Interviewer: What is the target, and where does the binder sit?

Designer: It is bL21, a protein of the bacterial large ribosomal subunit. The binder, a nanobody, is modelled against a patch of beta strands and adjoining loops.

Interviewer: Here is the target sequence: MYAVVVTGGKQYRVSEGDVVYVEKLNAEVESTIELDNVLVVSKDNGELVVGKPVVEGAKVSAKVLAQGKEKKVIVFKYKRKKDYRKKQGHRQAYTKIQIEKINA

And the starting nanobody, numbered sequentially along its chain: QVQLVESGGGLVQAGGSLRLSCTASGRIDSDYMMAWFRQAPGKERDRVSAILLGDGTTWYHDSVKGRFTISRDNAKNTVYLQMNSLKPEDTAVYYCAAEEVGSYYGGGGYDYWGQGTQVTVSS

The predicted pose of the binder on its target:
């Protein structure tokens, strides 16, 4: 079972137990959050529920593990392969979460 | 690029214990999630447990909580699955798998897989 959720303007495919680095959320470390902008749920029976635009009533709960900054994010990797050494990225503020439950 | 080799499978009586090992070669670092999957004949492959190499964050499927323990030895590029209180229902081929965390948006799966090791639990 997995879901596709949107947070911070980005999409994430998640399953229970996944550790995901998302765009920073204002949440306390060790707290539980709910992500309710769920675009898709793939159920264990093979049923795919697609939102219009969201899946009504679907929620993903997650535990906040940390707040921090990550390594560089490289965009346009293939086109910029030759310029890789010149590209300077900044650490991105992130929230590290662990998916606890997908409620659909 | 990355090769995973499992070991430690075998035949054991119900209530017994086994420890599986998975040794990685290649580019495995702290950004990897490593997991154990299992597949019984005629069944779908299910994730049993997982561990993030960087900080040791773990996950367990409900069917194995309290009986199985995943651990890591980053110096040896190895993860372990200690399986206690084994049941006939735990009989399966166990696969080690790895994926890089945090570099991909929207959907993913485990990129690297071992060949599997058979675990058979007799009643």
């Amino acid at each position: 079972m997995y879901a596709v959720v949107v947070t911070g303007g980005k999409q994430y495919r998640v399953s229970e137990g996944d550790v995901v680095y998302v765009e920073k959320l204002n949440a306390e470390v060790e707290s539980t959050i709910e992500l309710d902008n769920v675009l898709v749920v793939s159920k264990d029976n093979g049923e795919l529920v697609v939102g219009k635009p969201v899946v009504e009533g679907a929620k993903v709960s997650a535990k906040v593990l940390a707040q921090g900054k990550e390594k560089k994010v490289i965009v346009f990797k293939y086109k910029r392969k030759k310029d890789y050494r010149k590209k300077q990225g900044h650490r991105q503020a992130y929230t590290k979460i662990q998916i606890e439950k997908i409620n659909a | 690029q990355v090769q995973l080799v499992e070991s430690g499978g075998g035949l054991v009586q119900a209530g017994g214990s086994l420890r599986l090992s998975c040794t990685a070669s290649g580019r495995i670092d702290s950004d990897y999630m490593m997991a154990w999957f299992r597949q019984a004949p005629g069944k779908e492959r299910d994730r049993v447990s997982a561990i993030l190499l960087g900080d040791g964050t773990t996950w367990y499927h409900d069917s194995v909580k309290g009986r199985f323990t995943i651990s890591r030895d980053n110096a040896k590029n190895t993860v372990y699955l200690q399986m206690n209180s084994l049941k006939p229902e735990d009989t399966a081929v166990y696969y080690c798998a790895a994926e890089e965390v945090g570099s991909y948006y929207g959907g993913g799966g485990y990129d690297y897989w071992g060949q599997g090791t058979q675990v058979t639990v007799s009643s």

How are mutations judged?

Designer: Every structure and outcome here is computed, with nothing measured in an assay. Each trial mutates the best design so far, the baseline, and is compared with it.

Interviewer: The first trial is G107N, in CDR3. What happens?

Designer: G107 only grazes target R13. The mutation is predicted to strengthen binding and is kept. The pose shifts and N107 brushes target R13, D18 and V19, contacts too faint to explain the gain.

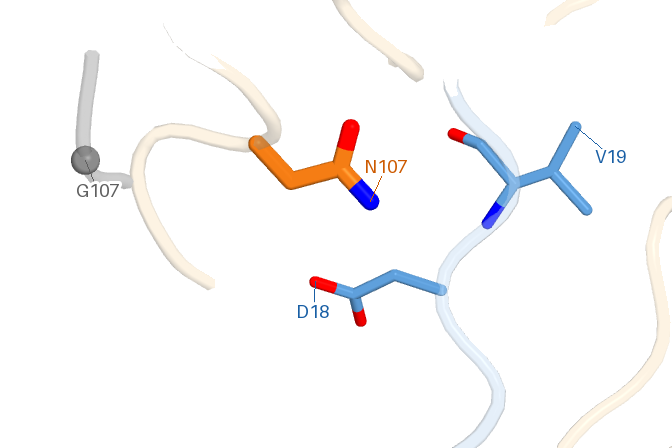
G107N near target D18 and V19, with the old residue gray, the new one orange and target residues blue. Dashes in these pictures mark polar contacts in a single prediction; the discussion ignores those that don't recur across predictions.

Interviewer: What about D31Q in CDR1 with Y104P in CDR3?

Designer: D31 forms a salt bridge with target K71, and Y104 rests on target K10. This is a far poorer predicted binder, so the baseline stays. It cannot be placed reliably on the target. Losing the charge could matter, as could proline's constraint on the loop backbone.

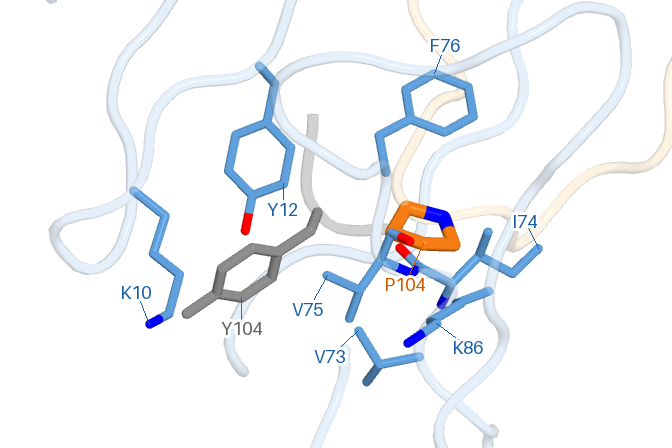
Y104P with target residues including K10 and Y12.

Interviewer: And G102K with Y105F, both in CDR3?

Designer: G102 lightly touches target V20 and Y21, while Y105 shares a backbone hydrogen bond with target R13. The pair is predicted to improve binding and joins the baseline. In a shifted pose, K102 forms a salt bridge with target D18, hydrogen bonds to the backbone of R13, lies against V20 and pairs its backbone with Y21. F105 has no lasting contact. Binder D31 and Y104 gain hydrogen bonds to target Y21, and Y104 also meets target Y12. Lysine plausibly suits this spot because its long hydrocarbon stem can cover a valine while its charged tip reaches an aspartate.

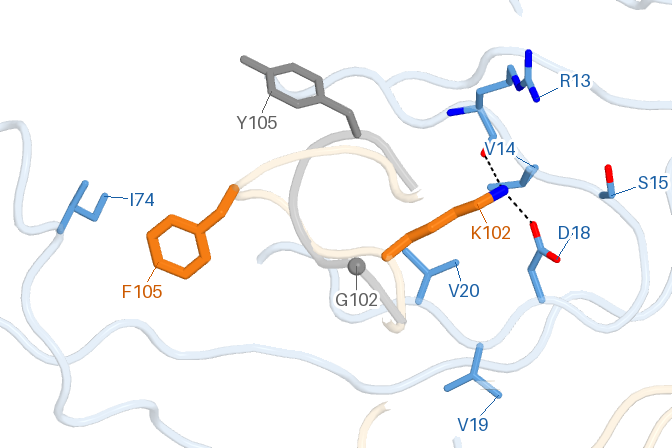
G102K and Y105F with target R13, D18 and V20.

Interviewer: What does K102G do on its own?

Designer: It removes the side chain that reaches target R13, D18 and V20. Binding is predicted to weaken sharply, and lysine stays. No dependable pose emerges. This single mutation isolates K102, which appears to anchor the loop in this baseline.

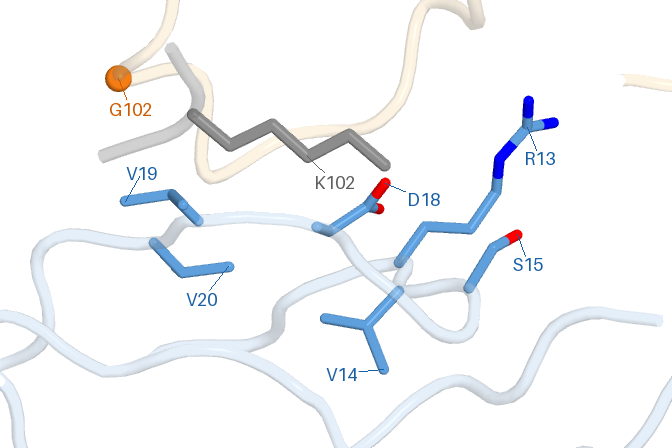
K102G with target R13, D18 and V20.

Interviewer: Suppose K102G comes with N107G?

Designer: K102 has those same contacts, and N107 by now has no stable partner. The result is a much poorer predicted binder and is dropped. The pose moves, leaving G102 just grazing target Y21 and G107 grazing target R13. Binder D31 trades target Y21 for a salt bridge with K72, while binder V101 and Y104 lose target V19 and Q92, respectively. Restoring G107 apparently cannot make up for the missing lysine.

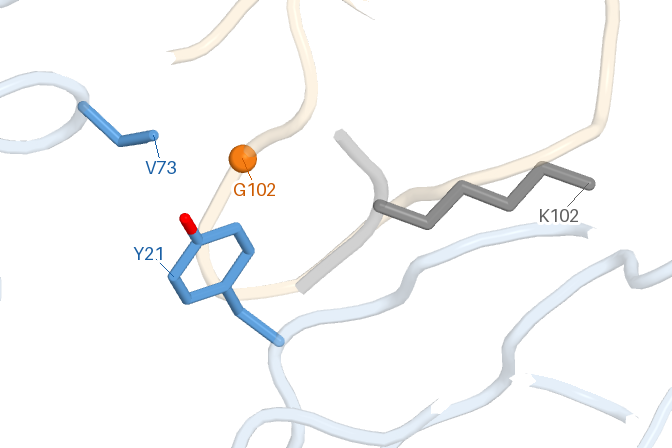
K102G with target Y21 and V73.

Interviewer: How do V101F, Y104F and N107G fare together?

Designer: In CDR3, V101 sits on target V19 and Y21. Y104 lies against target K10, Y12, E23 and Q92 and pairs its backbone with Y21, while N107 is unengaged. The combination is predicted to impair binding severely and is not kept. With no trustworthy pose, contacts cannot show which mutation is responsible.

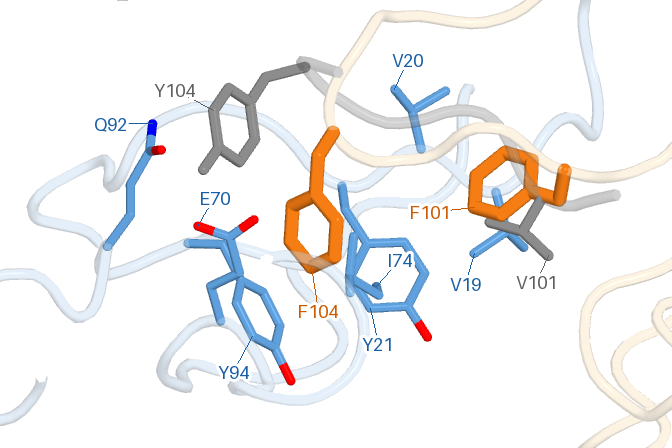
V101F and Y104F with target V19, Y21 and Q92.

Interviewer: What about K102G, S103G and N107S?

Designer: K102 holds its salt bridge to target D18, S103 skims target Y12 and Y21, and N107 has no regular contact. Predicted binding is far weaker, so the baseline stands. The binder finds no convincing position. Losing lysine may be enough, and adjacent glycines could also loosen the loop.

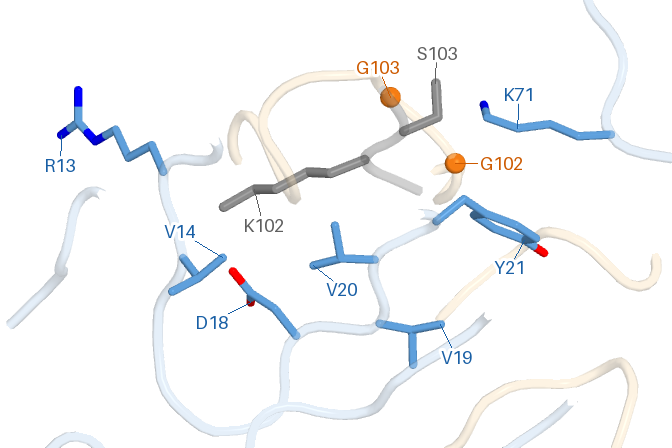
K102G and S103G with target D18, V20 and Y21.

Interviewer: And V101F with Y104F, leaving N107 in place?

Designer: V101 covers target V19 and Y21, and Y104 occupies the patch around target Y12. This too is a much poorer predicted binder and is discarded. Its placement is uncertain, but it shows that the pair is unfavorable in this baseline even without N107G.

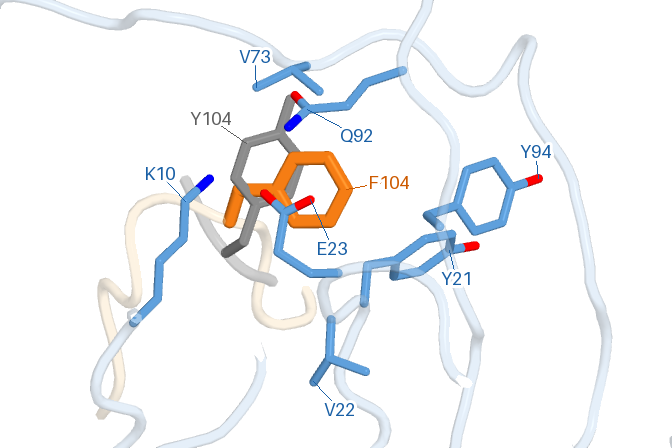
Y104F with target K10, Y21, E23 and Q92.

Interviewer: What comes of Y104F, F105Y and N107G?

Designer: Y104 contacts target K10, Y12, Y21, E23 and Q92, whereas F105 and N107 touch nothing consistently. These mutations are predicted to strengthen binding and are carried forward, returning 105 and 107 to their starting residues. F104 retains the tyrosine's contacts and adds target V22. Y105 leans on target K72, though binder D31 loses its hydrogen bond to target Y21. A less polar ring at 104 may fit well, but the credit cannot be divided.

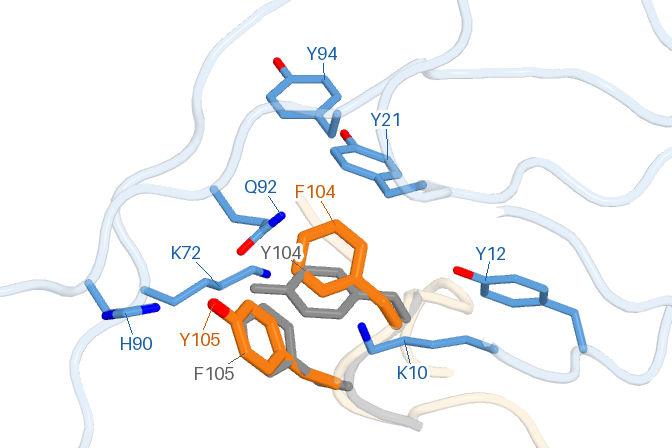
Y104F and F105Y with target Y12, Y21, K72 and Q92.

Interviewer: How about M33Q in CDR1 with V101F?

Designer: Both old residues rest on target V19, and V101 also on Y21. The pair is predicted to weaken binding greatly, leaving the baseline unchanged. There is no reliable pose to inspect. Polar glutamine may suit the valine less well than methionine does, but it is not tested alone.

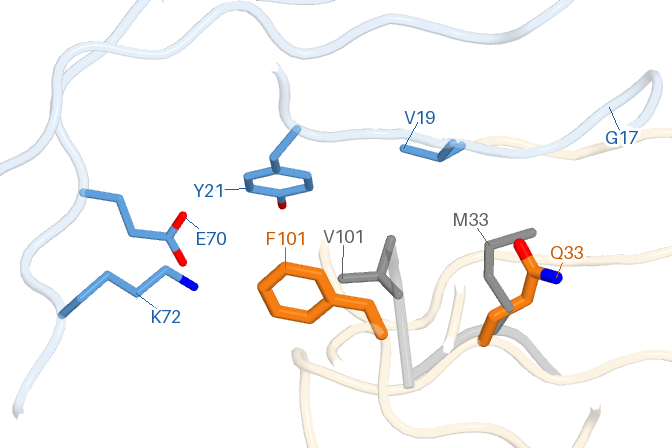
M33Q and V101F with target G17, V19 and Y21.

Interviewer: And V101F with Y110E, also in CDR3?

Designer: V101 lies on target V19 and Y21, and Y110 has no persistent contact. This is a better predicted binder and becomes the baseline. F101 keeps both partners and reaches target K96, while E110 remains unengaged. The pose shifts, bringing binder R47 onto target G17, binder W59 onto target Q98, and binder D46 near the like-charged target D44. Binder M33, D55 and T58 lose their respective contacts with target V19, K96 and Q98. The larger ring may cover the strand surface better, but since the earlier V101F combinations fare badly, any benefit seems to depend on the accompanying residues.

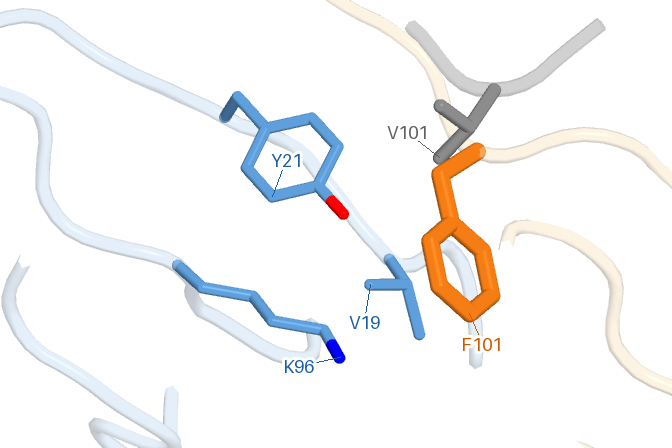
V101F with target V19, Y21 and K96.

Interviewer: What does F104Y do alone?

Designer: F104 nestles among target K10, Y12, Y21, V22, E23 and Q92. Predicted binding is essentially unchanged, and phenylalanine stays. Y104 retains only the packing against target K10 and Y12, so the contacts do not explain the tie.

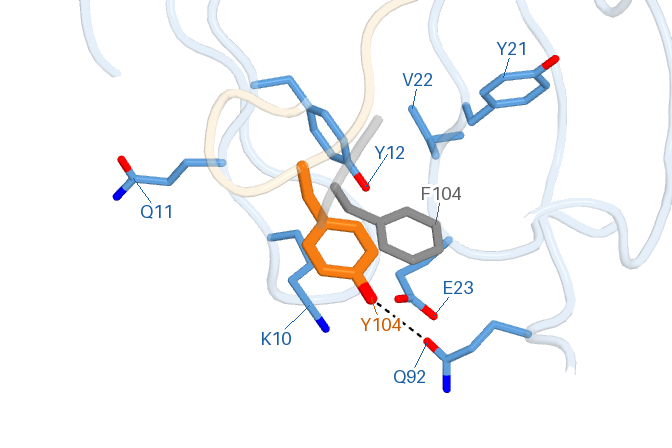
F104Y with target K10, Y12, Y21 and E23.

Interviewer: And W59Y in CDR2 with F104R?

Designer: W59 covers target E16, G17 and Q98 and hydrogen bonds to the backbone of I99. F104 fills the patch just described. The variant is predicted to bind about as well, and is not adopted. Y59 keeps only target E16 and G17. R104 preserves packing on target K10, Y12 and E23 and the backbone bond to Y21, adding salt bridges to E23 and E70 and a hydrogen bond to the backbone of Q92. Binder Y105 gains a hydrogen bond to target E70. These polar gains may offset the losses at 59.

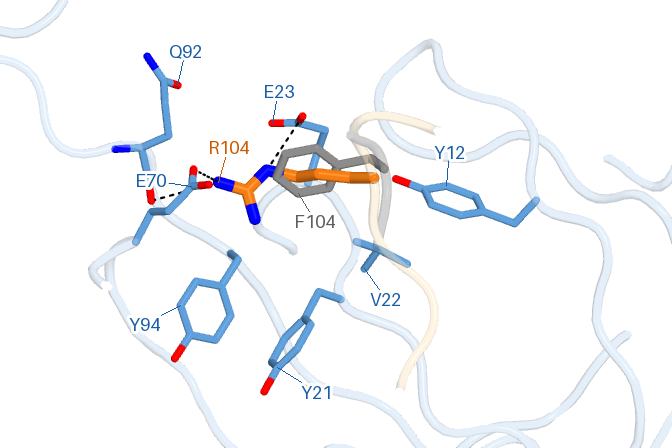
F104R with target Y12, E23, E70 and Q92.

Interviewer: What happens with D31E and K102N?

Designer: D31 now hydrogen bonds to target Y21 and forms a salt bridge with K71. K102 engages target R13, D18 and V20, with backbone bonds to V19 and Y21. The mutations are predicted to impair binding heavily, and neither is kept. No clear pose results. Asparagine lacks lysine's reach and charge, a likely cause, though the longer acid at 31 may contribute.

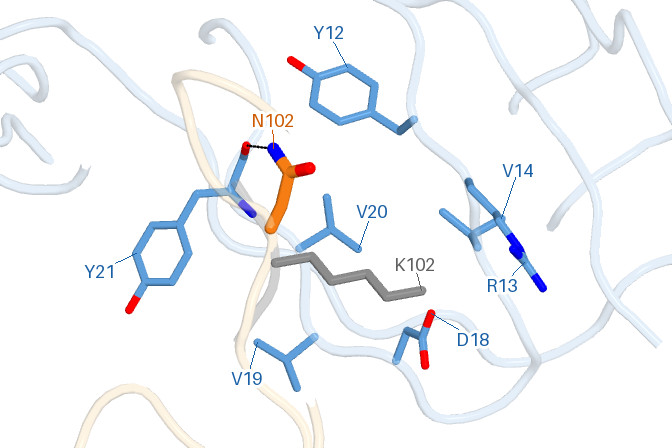
K102N with target R13, D18, V19 and V20.

Interviewer: What about K102G with F104Y?

Designer: K102 is paired with target D18, and F104 lies between target residues including Y12 and Y21. This makes a far poorer predicted binder, so the baseline holds. The complex has no well-defined arrangement. Since F104Y alone is neutral, the missing lysine is the likelier reason.

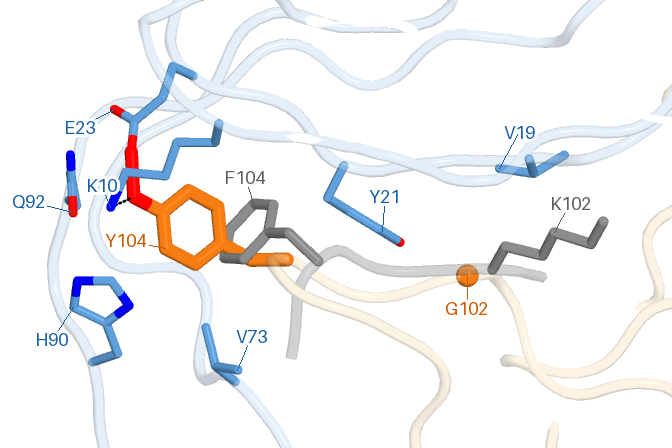
K102G and F104Y with target K10, V19, Y21 and Q92.

Interviewer: And W59T with F104L?

Designer: W59 spans target E16, G17, Q98 and I99, and F104 covers the patch around target Y12. Predicted binding weakens drastically, and both mutations are dropped. The binder's position is unresolved. Threonine and leucine may be too small for surfaces that tyrosine and arginine can still reach, although either mutation could dominate.

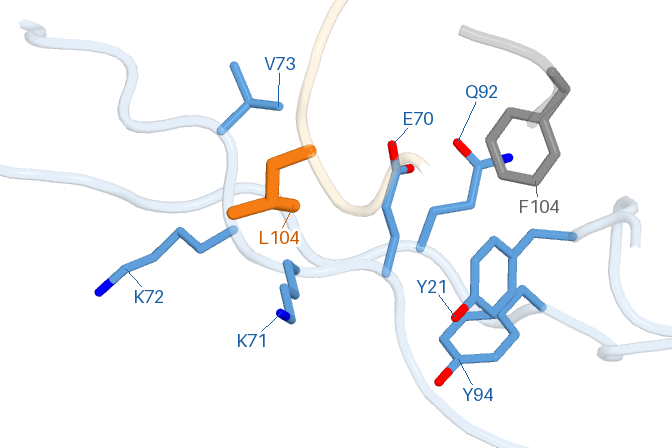
F104L with target Y21, Q92 and Y94.

Interviewer: How does M33T with F101V turn out?

Designer: M33 now rests against target D18, and F101 against target V19, Y21 and K96. The variant is a much poorer predicted binder and is set aside. T33 only brushes target V19, and V101 keeps target V19 and Y21 but misses K96. Binder D55 regains target K96 and binder T57 meets target L65. However, binder R47 loses target G17, W59 its bond to target I99, and D62 its salt bridge to target K101. The smaller side chains may together change how the whole nanobody sits.

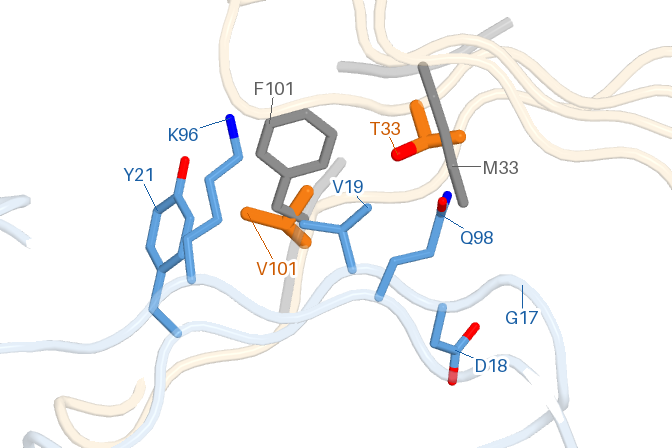
M33T and F101V with target D18, V19, Y21 and K96.

Interviewer: What about D31I, L52N and S103R?

Designer: D31 engages target Y21 and K71, L52 in CDR2 lies on target V19, and S103 touches target Y21. Together they are predicted to impair binding greatly, so the baseline remains. Without a credible pose, the lost salt bridge, a polar group against valine and crowding by arginine are all just possibilities.

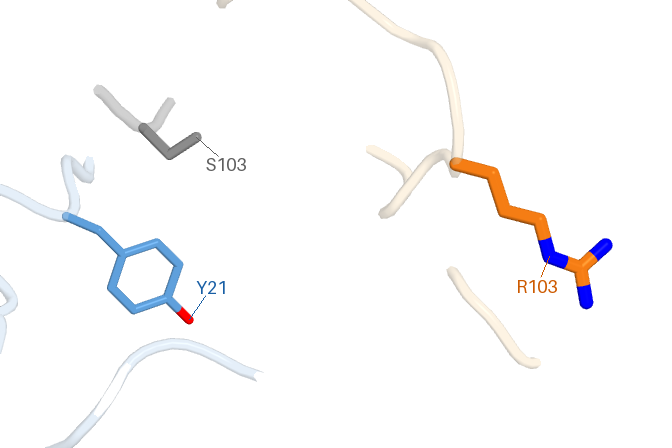
S103R with target Y21.

Interviewer: Which design is best overall?

Designer: The one carrying V101F, G102K, Y104F and Y110E. It is a far better predicted binder than the start, with moderate confidence in its modelled interface.

Its sequence is: QVQLVESGGGLVQAGGSLRLSCTASGRIDSDYMMAWFRQAPGKERDRVSAILLGDGTTWYHDSVKGRFTISRDNAKNTVYLQMNSLKPEDTAVYYCAAEEFKSFYGGGGEDYWGQGTQVTVSS

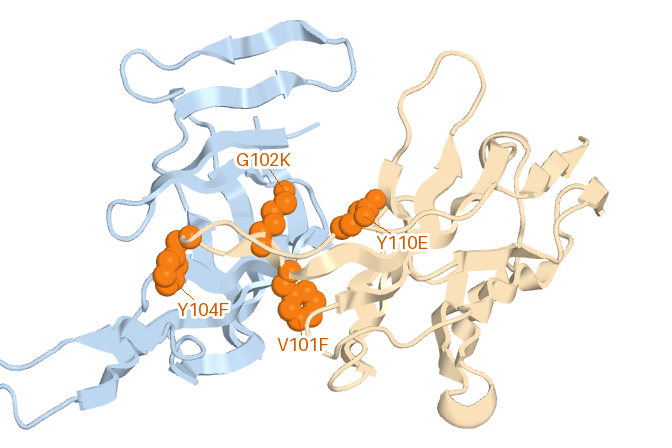
The whole final complex, with the target pale blue, the binder pale orange and side chains that differ from the start as orange spheres.

Interviewer: So what does this target want from a binder?

Designer: The predictions favor a CDR3 that pairs its backbone with the target strand at V19 and Y21. The clearest preference is lysine at binder 102, long and positive enough to reach target D18. At 104 they favor a large side chain: phenylalanine and tyrosine are comparable, and arginine is tolerated alongside W59Y. Phenylalanine at 101 covers target V19, Y21 and K96, but is favored only in designs that also carry E110, whose role the contacts leave unexplained.

Around that core, they favor keeping binder D31 near target K71, an aromatic residue at 59, hydrophobic M33 and L52, and the framework salt bridges from R47 to target D18 and from D62 to target K101. They argue most directly against glycine at 102. On evidence from combined mutations only, they also discourage asparagine there, proline or leucine at 104, glycine or arginine at 103, and polar, nonaromatic replacements at 33, 52 and 59.